The target is a DUF1643 domain-containing protein from Exiguobacterium, and the site of interest is a patch of its loops with adjoining helix and strand residues. The binder is an antibody Fv with a heavy chain (HC) and a light chain (LC). All structures and binding outcomes here are computed predictions, not laboratory measurements.

Target sequence: MTPSWNANYHVKITIDETNQYRYLFECNWSPGGHFITFILFHPSIGDVTQTEPTLRRCIHYAKLWGFDGLKVVNLYAMIAPDVKSLDQVNDPIGPDNDSYIRFAADHSAAVILAWGDAITTPTAQSRMQDVYQLVQHQSPHCLKVTTTGNYPRHPLYLSKSLIPVPYQL

Starting design: VH: EVQLVESGGGLVQPGGSLRLSCAASGYDFSLSATHWVRQAPGKGLEWVGYNDLIFGFINYNEKFKGRFTISSDKSKNTAYLQMNSLRAEDTAVYYCSRSRTGTYLDYWGQGTLVTVSS VL: DIQMTQSPSSLSASVGDRVTITCRASQAIGIHLAWYQQKPGKAPKLLIETASWLWTGVPSRFSGSGSGTDFTLTISSLQPEDFATYYCQEYLGRHTTFGQGTKVEIK

Modelled complex:
Amino acid sequence: MTPSWNANYHVKITIDETNQYRYLFECNWSPGGHFITFILFHPSIGDVTQTEPTLRRCIHYAKLWGFDGLKVVNLYAMIAPDVKSLDQVNDPIGPDNDSYIRFAADHSAAVILAWGDAITTPTAQSRMQDVYQLVQHQSPHCLKVTTTGNYPRHPLYLSKSLIPVPYQL
Amino acid sequence: EVQLVESGGGLVQPGGSLRLSCAASGYDFSLSATHWVRQAPGKGLEWVGYNDLIFGFINYNEKFKGRFTISSDKSKNTAYLQMNSLRAEDTAVYYCSRSRTGTYLDYWGQGTLVTVSS
Amino acid sequence: DIQMTQSPSSLSASVGDRVTITCRASQAIGIHLAWYQQKPGKAPKLLIETASWLWTGVPSRFSGSGSGTDFTLTISSLQPEDFATYYCQEYLGRHTTFGQGTKVEIK
């Protein structure tokens, strides 16, 4: 599938050879090379289009804060229609996902954690902690924390004009 | 029109302290980073440090850590450089400059001279 | 920390000459390099961002190239207003370093 983007965007998508894992989404709208990384929960089918609401919101924040582009990585790299589908998968993380998370964070000026509150099992808690440790040296931020559970909120349904806050697990 | 104006330079004795100000206008100061760069007479540019106001990062050239403190006041659109335990080798023109969160320095002030002399 | 070394430290040239200035980083910095021009008694002025991207209002006779550790600033046909000192700057991460400068003087 070829994503449809207008000429002002340069897009690179890293998917594994089996087309099961999307490890990295990269997009820039300016030549400056100043990137910000968002860490979300998992990729869904079709979430790499210019009209996808979550991606549009991440691009909006990155532009607002003066970045030239963004990178998106995930707790789980498995492409799935929903979170429940991940329960039926032997390896929802993906064998190379941690390497791509480290790469994105280390090649970005800032890291935003935004995977939401679908952290409902001990396995998901452990995964969240592992990813936090991978990027902790970058002093990650979030958009907002949930009122209970201290989870970094998903980008949708938040103010378009917010400033990120430091995040600690 | 983007402008940065440094002030607070002057003559100070070794061991003394001085606070420089950088008044910003013509852009959203709270969505930017402000750098301090100095230049000793006849010498090159030397980065002192910066303060990014979106993420709150503050980083220093290790040479100045402990003696110099960078801060900002968003309500006044002003960045500050507090210099303590000044030495003769701190004599320089001090510039402030703007970046988007730690990138290249697109706008510069005119500089303010600090002279450290007995 | 990353060290930035410019070559040459100074040069003499005539109006119309092609001038080449190099900058070397002690470790790979990708394309995170900027070039600045400074005239005596004035603040530096941004020329090139992201190794090769000309800043707004900068004449097209200026160009930049390179990636990784080796970078070049070229002035294709030197003009009287181009006699100045030129600095490179790396901005990888949350720290930045300037090169020591290259003075371009009239021959």

Numbering runs sequentially along each chain, not by an antibody scheme. At the start, the second HC loop lies against a largely hydrophobic surface around target W65, F67 and P164, and the third meets target H34, G66 and D68. The LC reaches target P31 to G33, A109 and Q138. Each round mutates the parent, meaning the best design so far.

## Round 1: LC E49D and R94Y

Here LC E49D and R94Y are examined. In the parent, the framework residue LC E49 grazes target G32, while LC R94 hydrogen-bonds to the backbones of target A109 and Q138 and also engages the Q138 side chain. Predicted binding is greatly diminished.

The variant cannot be placed reliably on the target. Tyrosine may be unable to reproduce arginine's hydrogen bonds, but the shorter framework acid could also be responsible.

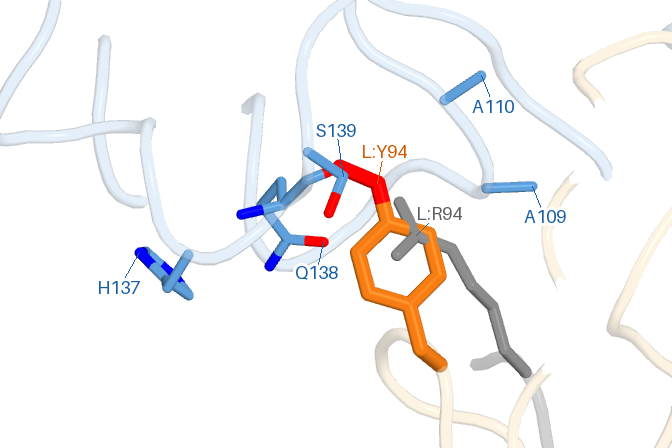
LC R94Y near target A109 and Q138, with the old side chain in gray, the new one in orange and target residues in blue. Here and below, any dashes link polar atoms that lie close in one sampled model; the text counts only contacts that most of the models share.

## Round 2: LC W53I

LC W53I puts a smaller, branched side chain in place of a tryptophan that rests on target P31. Provided this mutation is present, the binder's hold is predicted to tighten, and the variant becomes the parent.

Isoleucine keeps the contact with target P31. A proline ring offers only a small nonpolar surface, which a compact aliphatic group may cover without the surplus bulk of an indole.

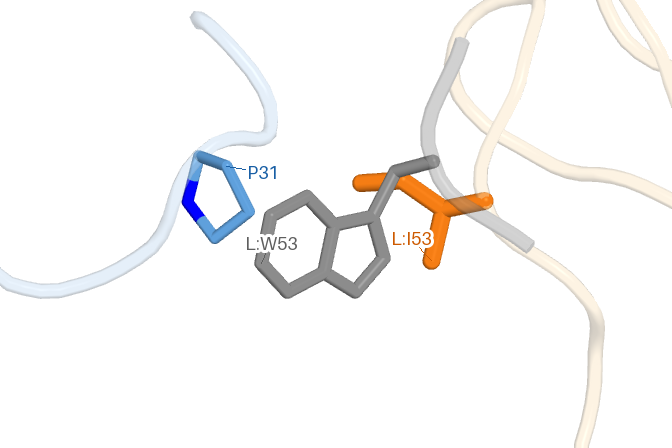
LC W53I beside target P31.

## Round 3: HC F57L and LC R94I

HC F57 lies against target H141, and LC R94 bonds to the backbones of target A109 and Q138. With HC F57L and LC R94I, the binder is expected to bind far less readily.

No dependable pose emerges. Leucine lacks a flat ring to set against histidine, and the isoleucine side chain cannot donate hydrogen bonds, so either loss could matter.

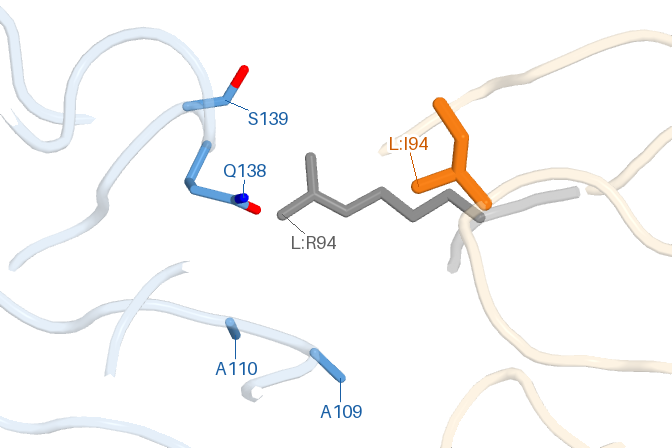
LC R94I laid onto the parent's pose, near target A109 and Q138.

## Round 4: HC L31I and I54F

HC L31 brushes target L64 and I163, while HC I54 sits against target W65 and P164. For the binder carrying HC L31I and I54F, modelled association is strongly disfavored relative to the parent.

HC F54 keeps both neighbors and adds target I163, but HC I31 has no lasting contact. Elsewhere, HC F57 gains target S139 and LC R94 gains packing against target Q138, while HC F55 loses target I36 and LC R94 loses its bond to target A109. The larger ring may unseat neighboring residues, although the two mutations cannot be separated. Added contacts need not improve an interface.

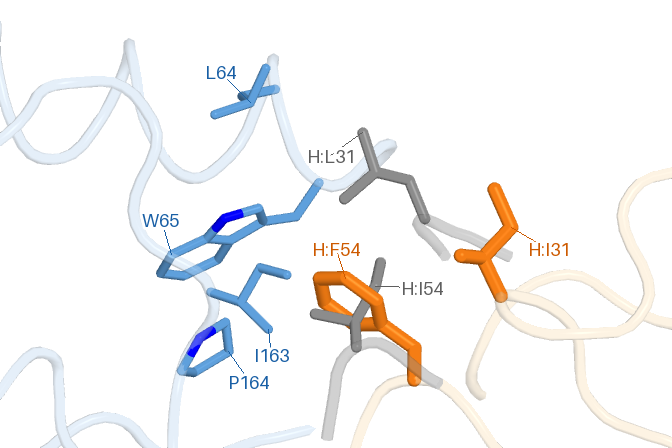
HC I54F and L31I with target L64, W65, I163 and P164.

## Round 5: HC T101D and T103S

HC T101D replaces a threonine that hydrogen-bonds to target H34 and touches target F67, and HC T103S trims one that leans on the same histidine. The predicted classification is strongly affinity-reducing.

The binding arrangement is uncertain. Both mutations remove a methyl group, which may cost packing, and aspartate brings a charge that may be unwelcome beside a phenyl ring.

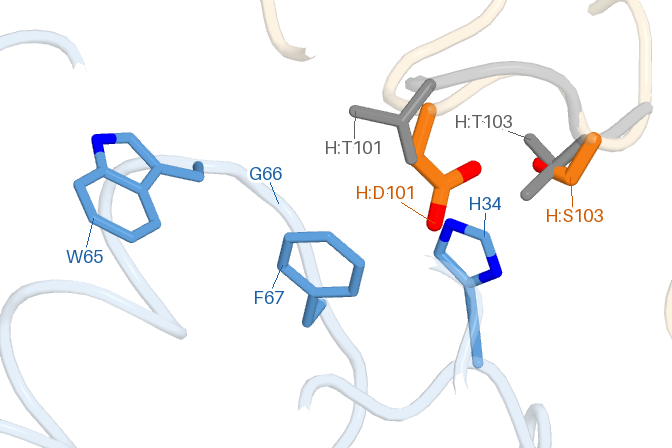
HC T101D and T103S laid onto the parent's pose, near target H34 and F67.

## Round 6: HC F55D

HC F55 nestles among target I36, F67, A110, H141 and P164 and makes a backbone hydrogen bond to H141. Carrying HC F55D, the binder forms a predicted interaction far weaker than the parent's.

No convincing complex results. Aspartate would probably leave this hydrophobic pocket underfilled, and burying its charge would mean shedding water with little in return.

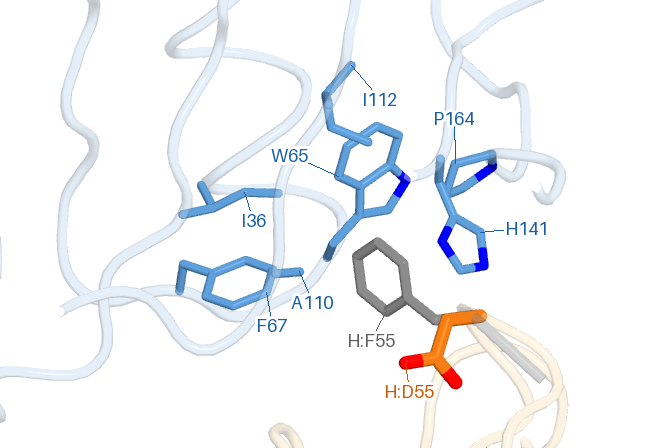
HC F55D laid onto the parent's pose, among target I36, F67, A110, H141 and P164.

## Round 7: HC F57L and LC R94K

Here HC F57L is examined with LC R94K, altering the ring against target H141 and the hydrogen-bond donor to target A109 and Q138. Computed binding is sharply diminished.

The variant has no well-defined position on the target. Keeping a positive charge at LC 94 is evidently not enough in this pair. The missing HC ring could explain both this result and round 3, but it is not tested alone.

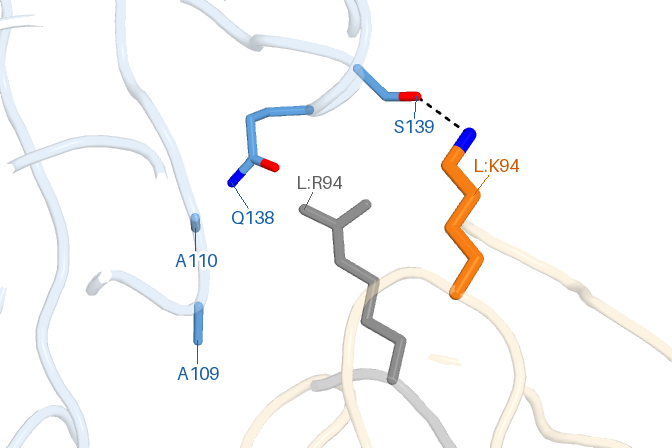
LC R94K near target A109, A110, Q138 and S139.

## Round 8: HC R100K

HC R100 lies against target G66, hydrogen-bonds to its backbone and forms a salt bridge with target D68. Provided HC R100K is present, the binder's hold is predicted to loosen greatly.

No trustworthy pose remains, although the charge is conserved. Arginine's broad guanidinium group can probably serve the backbone and the carboxylate at once, which is harder for lysine's single amino group.

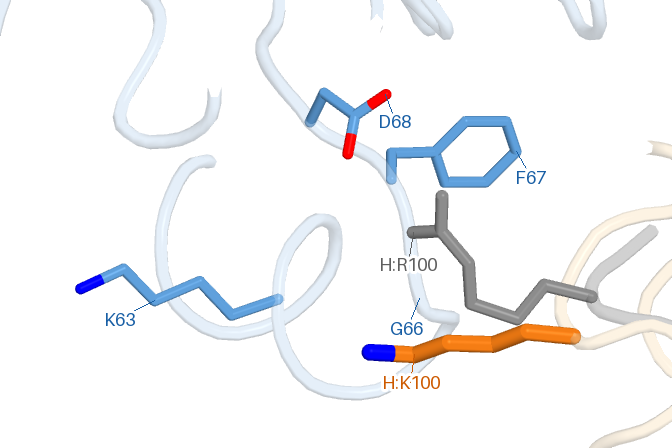
HC R100K laid onto the parent's pose, near target G66 and D68.

## Round 9: HC T101H and T103S

HC T101H and T103S change the two threonines that meet target H34, the first of which also touches target F67. The binder is now expected to bind much less readily.

Its contacts cannot be assigned with confidence. Histidine may be too bulky here, but HC T103S is shared with round 5 and could account for both results.

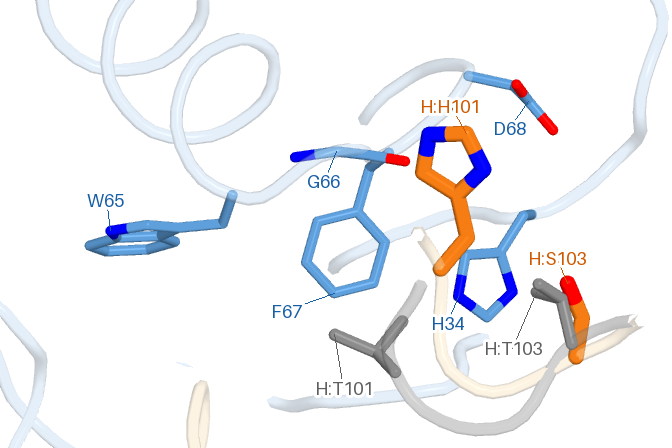
HC T101H and T103S laid onto the parent's pose, near target H34, F67 and D68.

## Round 10: HC T103L

HC T103L enlarges a side chain that rests on target H34 and removes its hydroxyl. For this binder, predicted association is heavily disfavored relative to the parent.

The Fv adopts a different pose, with HC L103 against target P166. The original arrangement may have too little room for leucine beside target H34.

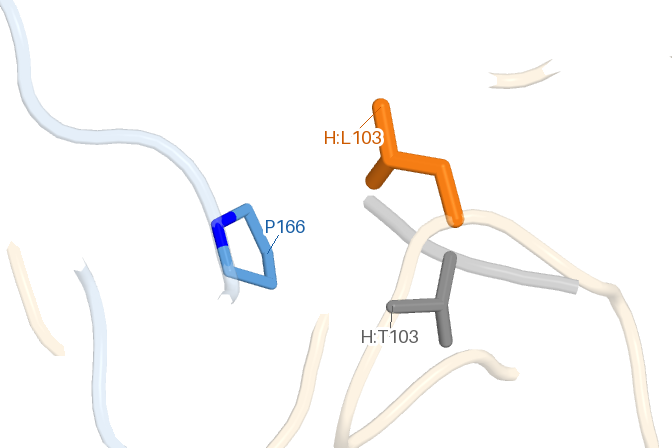
HC T103L beside target P166, with the parent laid onto the variant's pose.

## Round 11: HC T103V and LC R94F

HC T103V exchanges a hydroxyl for a methyl next to target H34, and LC R94F removes the donor to target A109 and Q138. The pair is predicted to be strongly affinity-reducing.

No reliable placement is found. Valine preserves threonine's shape, so the hydroxyl may matter, but phenylalanine's lack of a side-chain donor is an equally plausible cause.

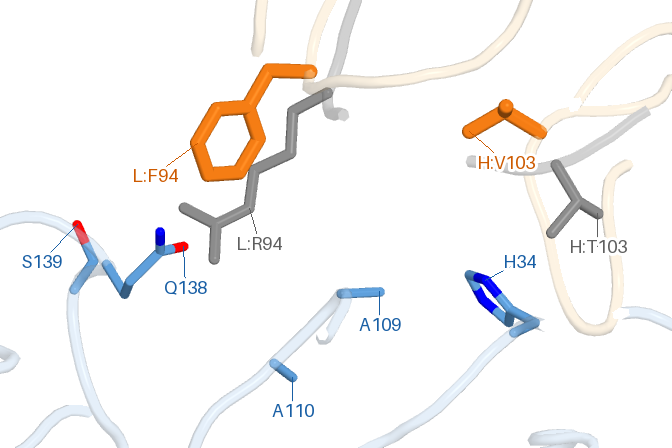
LC R94F and HC T103V laid onto the parent's pose, near target H34, A109 and Q138.

## Round 12: LC I53V

LC I53V removes one carbon from the side chain touching target P31. Carrying it, the binder forms a modelled interaction much weaker than the parent's.

Valine makes no persistent target contact. Together with round 2, this suggests a preferred size, with isoleucine long enough to reach the proline yet less cumbersome than tryptophan.

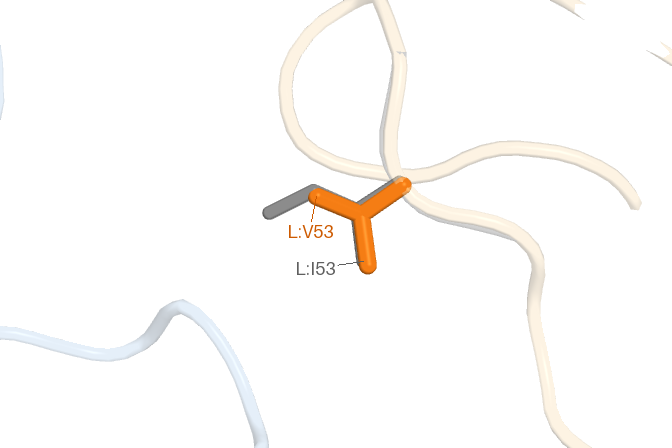
LC I53V, with the parent laid onto the variant's pose and no target residue near enough to draw.

## Round 13: LC I31E and R94H

Here LC I31E and R94H are examined. LC I31 only skims target P31 and G32, while LC R94 bonds to the backbones of target A109 and Q138. Predicted binding is enhanced, and both mutations pass into the parent.

LC H94 keeps the bond to target A109 but not the one to Q138, and LC E31 has no stable target contact. Histidine may supply a donor with less flexibility to lose on binding, while glutamate may suit a position open to water. Neither mutation can be credited alone.

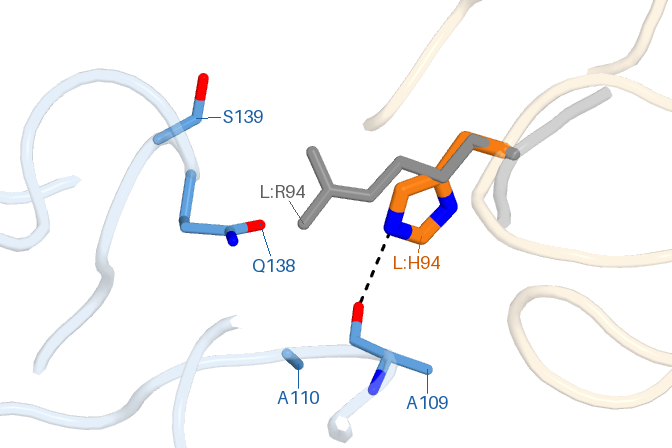
LC R94H near target A109, A110, Q138 and S139.

## Round 14: HC G102P

HC G102 lies between the two threonines of the third HC loop and lightly touches target H34. With HC G102P present, the binder's hold is expected to loosen severely.

The complex has no dependable geometry. Glycine permits backbone angles that proline forbids, so the mutation probably distorts the loop that presents HC R100, T101 and T103.

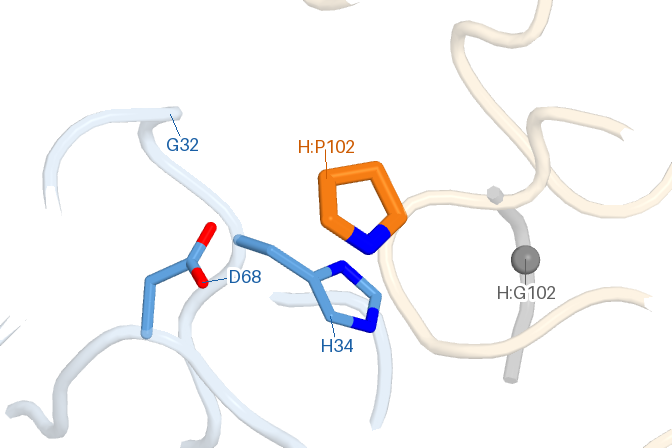
HC G102P laid onto the parent's pose, near target G32, H34 and D68.

## Round 15: HC L31M

HC L31M puts a longer, unbranched side chain where leucine grazes target L64 and I163. The binder is now predicted to bind far less readily.

The pose shifts, and methionine finds no consistent partner. The loss of such slight contacts does not explain so large an effect.

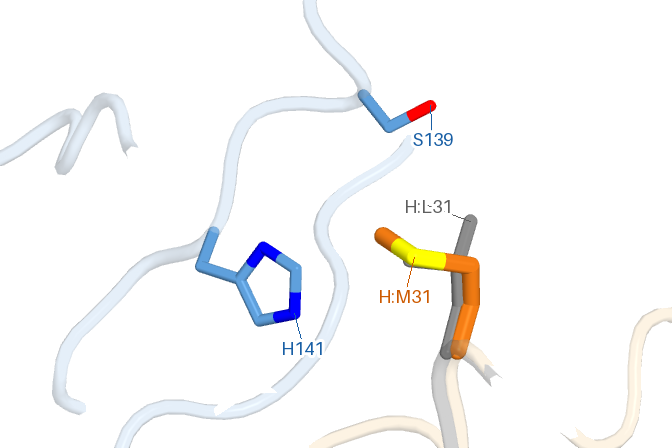
HC L31M with target S139 and H141, the parent laid onto the variant's pose.

## What the predictions favor

The best design comes from round 13 and carries LC I31E, W53I and R94H on an unchanged HC. Its predicted binding is far better than that of the starting design, and its interface is modelled with confidence.

Final design: VH: EVQLVESGGGLVQPGGSLRLSCAASGYDFSLSATHWVRQAPGKGLEWVGYNDLIFGFINYNEKFKGRFTISSDKSKNTAYLQMNSLRAEDTAVYYCSRSRTGTYLDYWGQGTLVTVSS VL: DIQMTQSPSSLSASVGDRVTITCRASQAIGEHLAWYQQKPGKAPKLLIETASILWTGVPSRFSGSGSGTDFTLTISSLQPEDFATYYCQEYLGHHTTFGQGTKVEIK

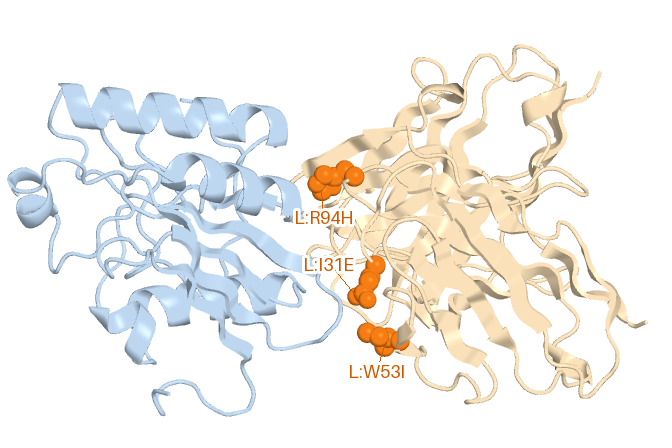
The whole final complex, with the target in pale blue, the binder in pale orange and the side chains that differ from the start as orange spheres.

The predictions favor a hydrophobic center supplied by the second HC loop. Phenylalanine at HC 55 fills the pocket around target I36, F67 and A110, flanked by isoleucine at HC 54 against target W65 and P164 and an aromatic ring at HC 57 against target H141. In the third loop, they favor arginine at HC 100 for target G66 and D68, glycine at HC 102, and threonines at HC 101 and 103 beside target H34. The evidence for HC 54, 57 and 101 is less direct, since they change only in pairs.

The predicted gains lie in the LC, with isoleucine at LC 53 against target P31, and histidine at LC 94 bonding to the backbone of target A109, accompanied by glutamate at LC 31. The predictions argue against an acid in the hydrophobic pocket, proline at HC 102, leucine at HC 103 and methionine at HC 31. They also disfavor seemingly conservative changes that give up reach or hydrogen-bond geometry, such as valine at LC 53 and lysine at HC 100.